Our target was a nitroreductase from Chloroflexota, with this sequence: MNEWQKRNDEVIKQFRANGGKVEGWAPLILMTTTGAKSGQPRIIPLMHVSDGDRVLAIASKGGSVKHPEWYLNILAHPEVTVEVGNEKYDAVARVLTGAEREKAFARAAEVFPPYAEYQKKAPREIPVIALERRAR

The starting design was a 67-residue minibinder: SPSPAEIAALRKFIIMVLIQYGVFDYDPSDPDFPSEEDVFRIVKKYYPKISDDEIRAEIRKVMKELQ

Co-folded model of the target and the binder:
């Protein structure tokens, strides 16, 4: 196991042990995707960006030309698990488009202003994904 | 020099910037892993009263912890 995987596991452990909080960090969520190539579950900590009763995931990768790996995973397998606080639920990852995407991106940039800088830097439109609870 | 509270706030912001670079997604040896300069250019805009050297020192500390 490489060093960054050990670090990720420690962040996940702290998150789950402390009601969804990591001491000294901004609010996080955990998203479990299915690896596009491996088919294995992949747990990824992301910044918590709320939009009503759904969570947004922003595929900024700091404005890089490349998409983050988790974005490729959700394109292949949109069914994900979300952990927020002490809650765990199934969701469907939906890539937002048009006016809905613009409004959601603006909401994300209110939470974390550097998103606007990342969009200026990126030679691509940064995907905005809604993690929408599955119907019961 | 910045107070302990100001350093804590700065560190939290640096961590948020790195999360958005996707550091949980890939190996630090990946050429797309953010450089100190990438992080500094964003952070400096939000902490203009903390010296460049102090910001860079905190960035180095946080990035080392995440490697």
């Amino acid at each position: 196991m490489n060093e960054w995987q050990k670090r990720n596991d420690e962040v996940i452990k702290q998150f789950r042990a402390n009601g969804g909080k990591v001491e000294g960090w901004a609010p996080l969520i955990l998203m479990t995707t299915t690896g596009a190539k491996s088919g294995q579950p992949r747990i990824i900590p992301l910044m918590h960006v709320s939009d009503g009763d759904r969570v947004l995931a922003i595929a900024s990768k700091g404005g890089s030309v490349k998409h983050p790996e988790w974005y490729l995973n959700i394109l292949a397998h949109p069914e994900v698990t979300v952990e927020v606080g002490n809650e765990k639920y199934d969701a469907v990852a939906r890539v937002l488009t048009g006016a809905e995407r613009e409004k959601a991106f603006a909401r994300a940039a209110e939470v974390f202003p550097p998103y606007a800088e990342y969009q200026k830097k990126a030679p691509r439109e940064i995907p905005v994904i809604a993690l929408e609870r599955r119907a019961r | 020099s910045p107070s302990p509270a100001e350093i804590a706030a700065l560190r939290k912001f640096i961590i948020m910037v790195l999360i958005q670079y996707g550091v949980f997604d890939y190996d630090p040896s990946d050429p797309d892993f953010p450089s100190e300069e990438d992080v500094f250019r964003i952070v400096k805009k939000y902490y203009p009263k903390i010296s460049d050297d102090e910001i860079r020192a905190e960035i180095r500390k946080v990035m080392k912890e995440l490697q």

Let's begin with the site. The binder's first helix lay across the target's Trp25, Met47 and Phe112 and reached its loop at Ser60 to Gly62. The binder loop that followed met the target's Trp4, Arg7, Asn8 and Glu69, while the second helix rested near target residues Pro114 to Tyr118. All structures and effects on binding here came from computation, not from laboratory measurement. Each variant was compared with the best design so far, the baseline.

We start with Q67H, whose predicted hold on the target was neither firmer nor looser. The binder's terminal glutamine had only grazed the target's Glu3 and Arg7, and histidine merely brushed Glu3 and Trp4. Two hydrogen bonds disappeared elsewhere without apparent cost, and the baseline stood.

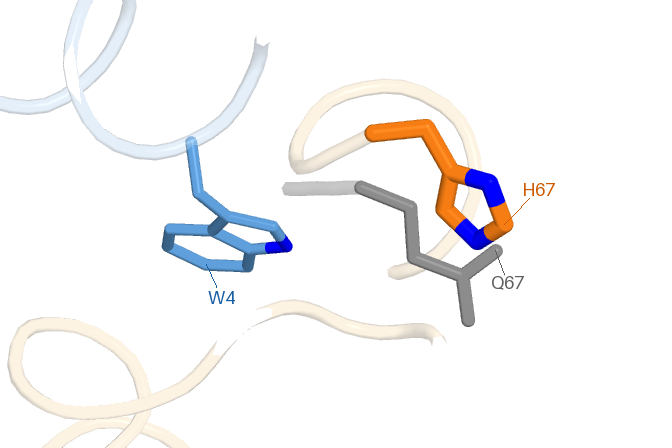
Q67H is shown near the target's Trp4, with the old side chain gray, the new one orange and the target blue. Throughout, dashed lines are the polar contacts of just the one model drawn; the text goes by what most predictions agree on, which may be fewer bonds.

For Q20Y/F24W, the computed verdict was a setback. The binder's Gln20 had hydrogen-bonded to the target's Ser60 loop and Tyr115, while its Phe24 nestled among target residues including Val11, Trp25 and Pro45. The variant could not be placed reliably, so its contacts were unknown. Larger rings may have crowded these sites, but neither swap could be blamed alone.

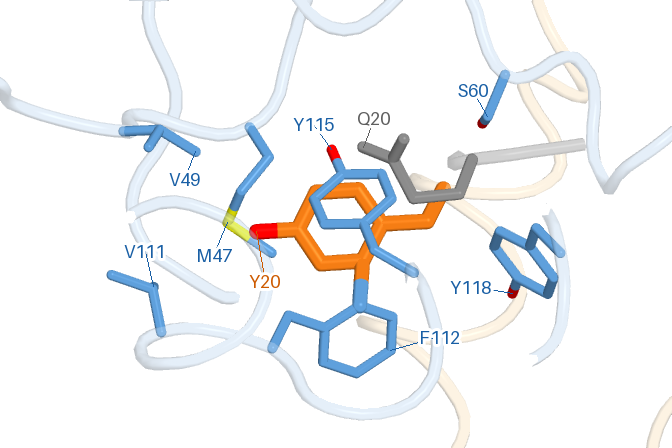
Q20Y is shown with target residues including Met47, Ser60, Phe112 and Tyr115.

The predicted effect of I42Y on binding was negative. On the binder's second helix, Ile42 had leaned against the target's Pro114, Glu117 and Tyr118. Tyrosine gained a hydrogen bond to the target's Gly62 backbone but left Pro114, suggesting that the long ring suited this patch less well than a compact side chain.

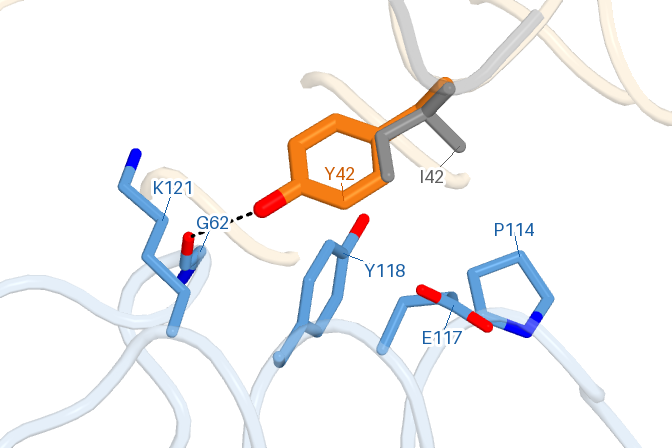
I42Y appears beside the target's Gly62, Pro114, Glu117 and Tyr118.

The V17W form was expected to grip the target less tightly. Val17, in the binder's first helix, had made a hydrogen bond through its backbone to the target's Tyr118. No dependable arrangement emerged with tryptophan, so excess bulk was only a plausible explanation. The starting design remained the baseline.

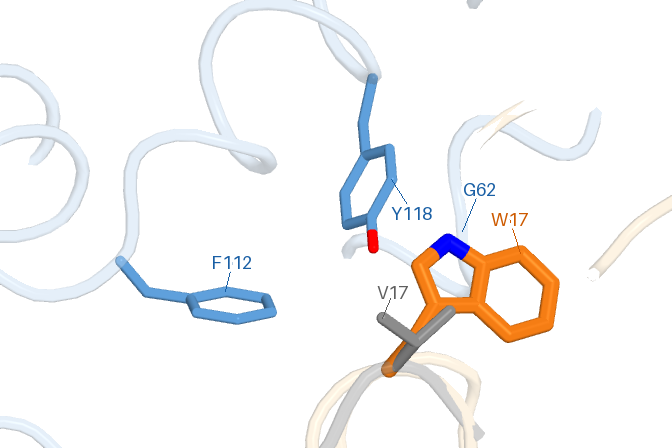
V17W is drawn with the target's Gly62, Phe112 and Tyr118.

Against that baseline, D25E was predicted to bind far more strongly. In the binder's loop, Asp25 had touched only the target's Glu69, bonding to its backbone. Glutamate bonded to the backbones of both Glu69 and Trp70 and also lay against Ile44 and Pro68. One extra methylene apparently supplied useful reach, outweighing the nearby negative charge of Glu69. D25E was carried forward.

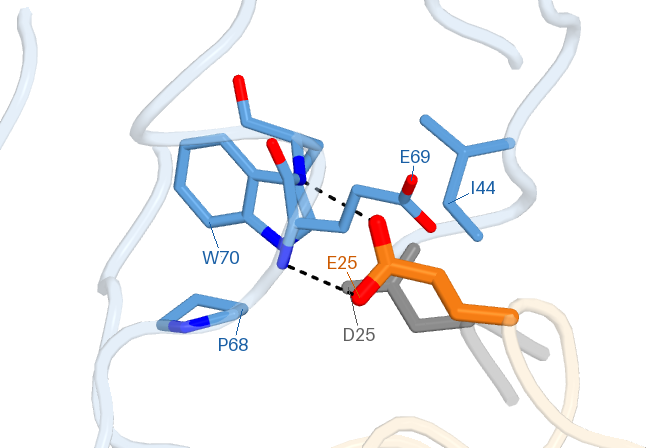
D25E is shown among the target's Ile44, Pro68, Glu69 and Trp70.

When Q20E was compared with this new baseline, its modelled binding was better. Both side chains hydrogen-bonded to the target's Tyr115, but glutamate also bonded to Ser60, which glutamine no longer did in this baseline, and traded packing against Tyr118 for Met47. A carboxylate accepts hydrogen bonds well from hydroxyl groups, which may have helped. The swap was kept.

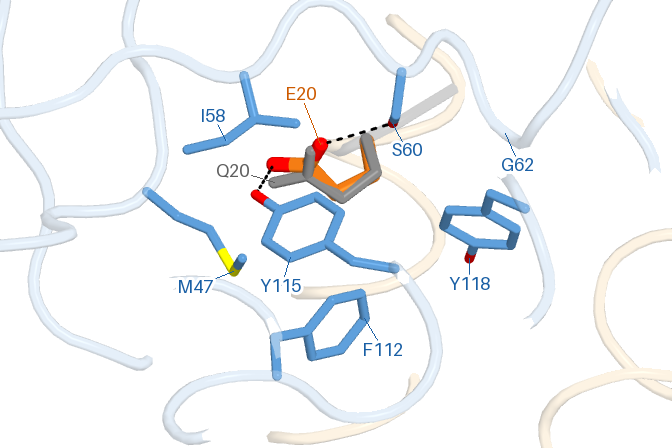
Q20E appears with target residues including Met47, Ser60, Tyr115 and Tyr118.

With D27V, the predicted hold was about as firm as before. Aspartate and valine at this binder loop position both rested on the target's Trp4, so that contact seemed not to require a charge. The baseline retained Asp27.

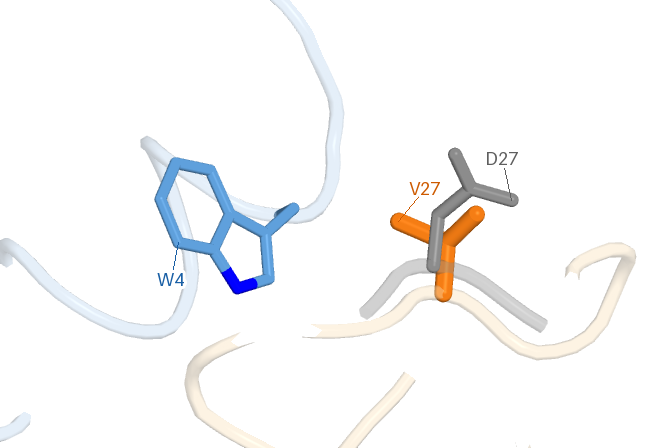
D27V is drawn beside the target's Trp4.

K12R amounted to a neutral change in the prediction. Lys12, on the binder's first helix, had lain against the target's Trp25 and Ala26, whereas arginine touched only Trp25. Either long side chain apparently served, and lysine stayed.

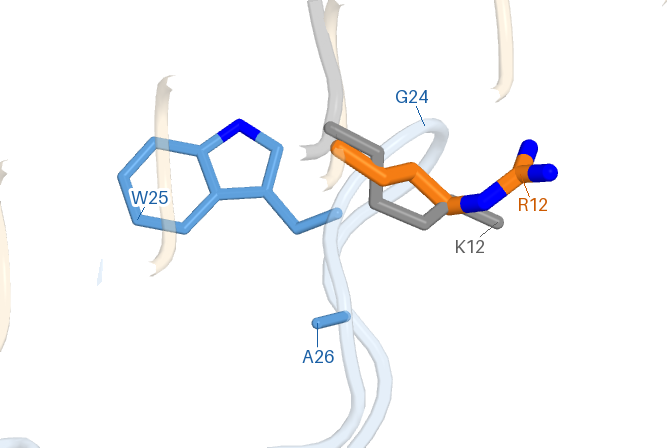
K12R is shown with the target's Gly24, Trp25 and Ala26.

The computed effect of I19W/L66I on binding was strongly negative. The binder's Ile19 had fitted against the target's Trp25, Leu46 and Met47. Tryptophan gave up the latter two for packing and a hydrogen bond at Pro45. On the binder's third helix, isoleucine at 66 lost leucine's contact with the target's Trp25 and its backbone bond to Arg7. The binder's Glu20 also lost a bond to the target's Ser60. Either swap could have disturbed the fit, and both were dropped.

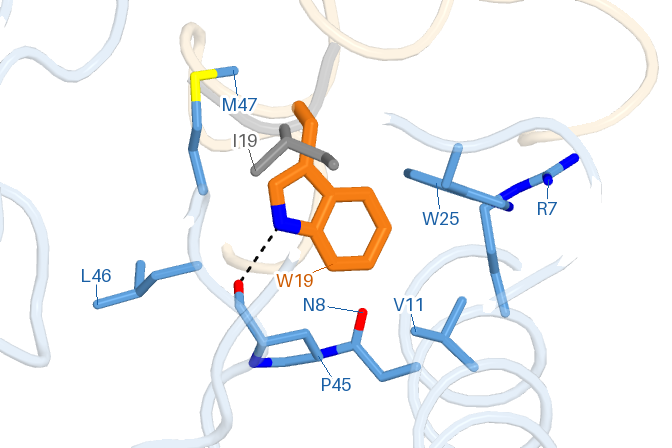
I19W appears among target residues including Trp25, Pro45, Leu46 and Met47.

The F24S/Y46R form was predicted to grip far less tightly. The binder's Phe24 had covered the target's Asn8, Val11, Trp25 and Pro45, but serine reached only Asn8. On the second helix, Tyr46 had engaged the target's Pro113, Pro114 and Glu117, while arginine found no lasting partner. Lost aromatic packing was the likely cause, though each ring's share was unclear.

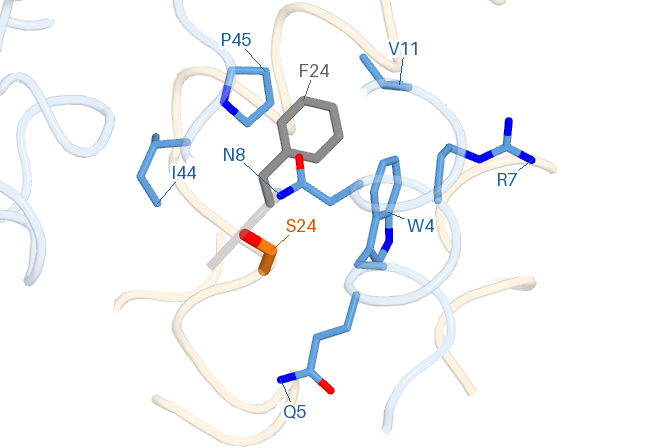
F24S is drawn with target residues including Asn8, Val11 and Pro45.

Set against the baseline, R41K/I42N was equivalent in predicted strength. Neither residue at binder position 41 steadily touched the target. At 42, asparagine left the target's Pro114 but stayed against Tyr118 and hydrogen-bonded to it, perhaps an even trade. Neither swap was retained.

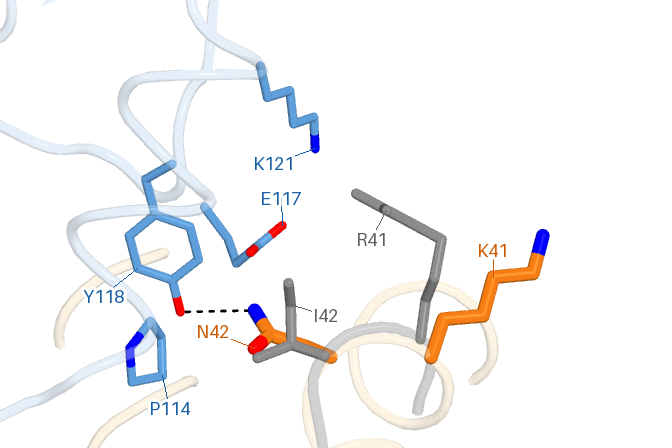
R41K/I42N is shown near the target's Pro114, Glu117, Tyr118 and Lys121.

I15L was assessed next, and its modelled binding was judged equivalent. Both isomers offered the target's Trp25 a hydrophobic surface from the binder's first helix, so branching seemed unimportant here. Isoleucine stayed.

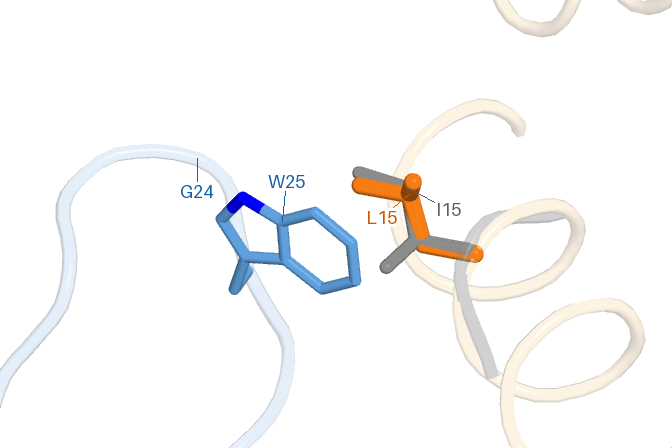
I15L appears beside the target's Gly24 and Trp25.

The M16Q/Y21S variant's predicted hold was firmer. In the binder's first helix, glutamine kept methionine's contacts with the target's Ala26, Met47 and Phe112. The binder's Tyr21 had pressed on the target's Gly62, whereas serine only skimmed that loop. Nearby, binder Glu20 gained contact with target Tyr118, and binder Val17 left target Phe112. These contacts did not clearly explain the gain or identify the swap responsible. Both joined the baseline.

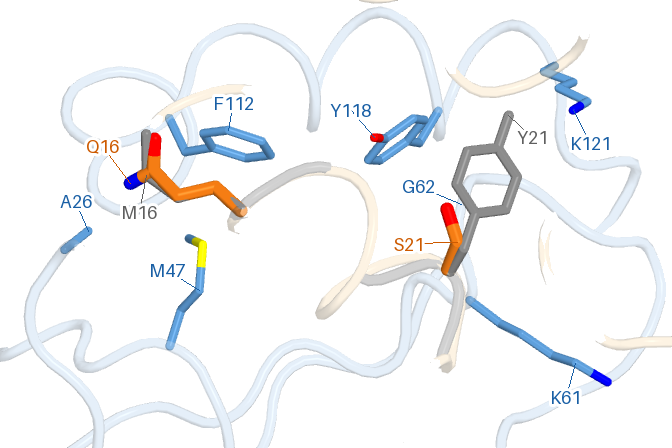
M16Q/Y21S is drawn with target residues including Ala26, Met47, Gly62 and Phe112.

For E20S/D32P, the computed verdict was a neutral change. Serine at binder position 20 lost glutamate's side-chain bonds to the target's Ser60 and Tyr115, but kept the backbone bonds to the Ser60 loop and bonded to Tyr118, possibly compensating. Proline in the binder's loop removed Asp32's salt bridge to the target's Lys66. Neither charge looked essential, but the baseline stood.

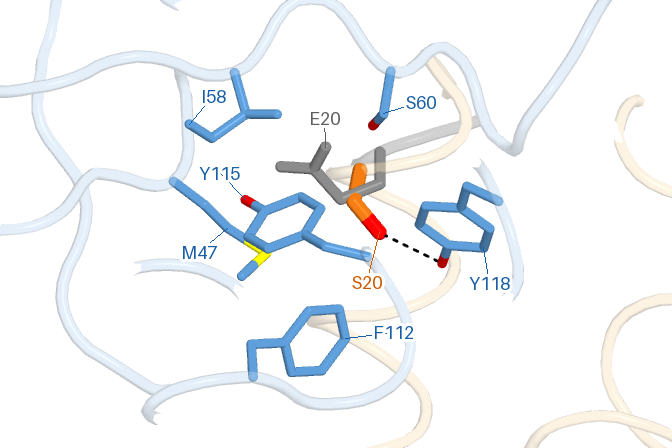
E20S is shown with target residues including Ser60, Tyr115 and Tyr118.

The expected effect of D38E on binding was neutral. Neither acid at binder position 38 made sustained contact with the target, so the extra length presumably had nothing to reach. Aspartate stayed.

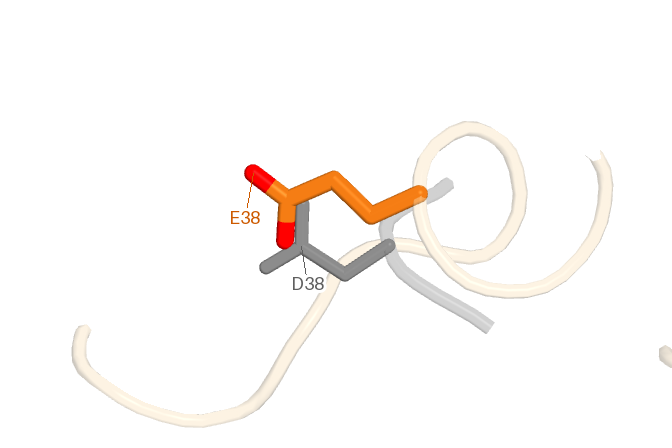
D38E is shown with no target residue near enough to draw.

The K12G/I42L form was predicted to grip less tightly. Glycine at binder position 12 lost lysine's contacts with the target's Trp25 and Ala26 and scarcely met Gly24. Leucine at 42 still touched the target's Pro114 and Tyr118, adding Glu117. Glycine may have cost packing and helix stability, but neither swap was tested alone.

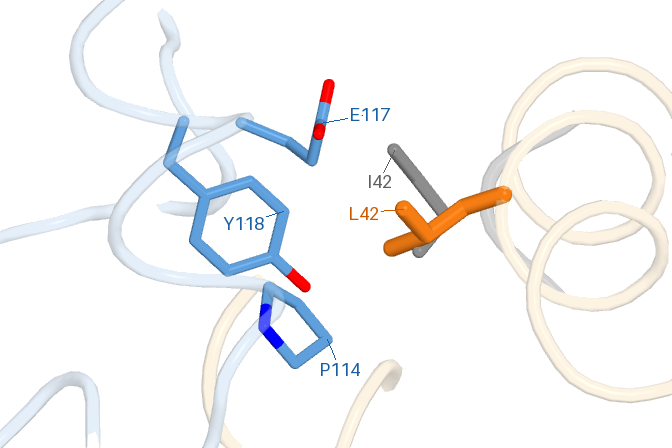
I42L appears beside the target's Pro114, Glu117 and Tyr118.

The best design overall therefore carried M16Q/Q20E/Y21S/D25E. It was predicted to bind far better than the start, with a confidently modelled interface, and this was its sequence: SPSPAEIAALRKFIIQVLIESGVFEYDPSDPDFPSEEDVFRIVKKYYPKISDDEIRAEIRKVMKELQ

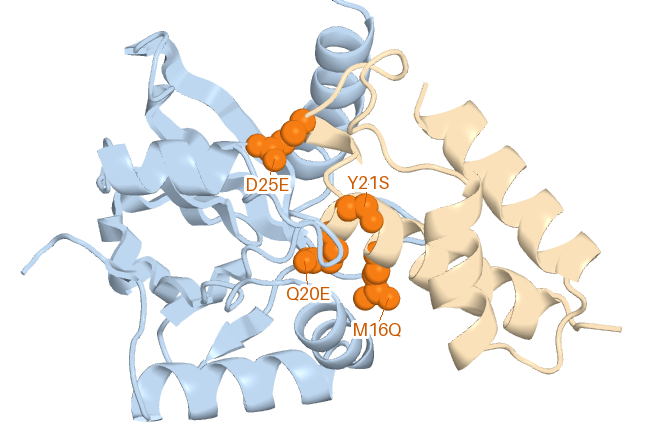
The whole final complex shows the target in pale blue and the binder in pale orange, with side chains that differ from the start as orange spheres.

So what did this target want from a binder? The predictions most clearly favored glutamate at binder position 25, long enough to reach the target's backbone at Glu69 and Trp70. At binder position 20, whose backbone held the target's Ser60 loop, they preferred glutamate to glutamine, although serine did as well alongside D32P. They also favored the binder's Gln16 and Ser21 as a pair.

Around these polar residues, the favored binder kept hydrophobic packing: aliphatic side chains at 15, 19 and 66, aromatic rings at 24 and 46, a long side chain at 12 and a compact one at 42. The predictions argued against tryptophan at 17 and tyrosine at 42. Less certainly, because those swaps came in pairs, they discouraged adding bulky rings at 19, 20 or 24, removing the rings at 24 and 46, and placing glycine at 12.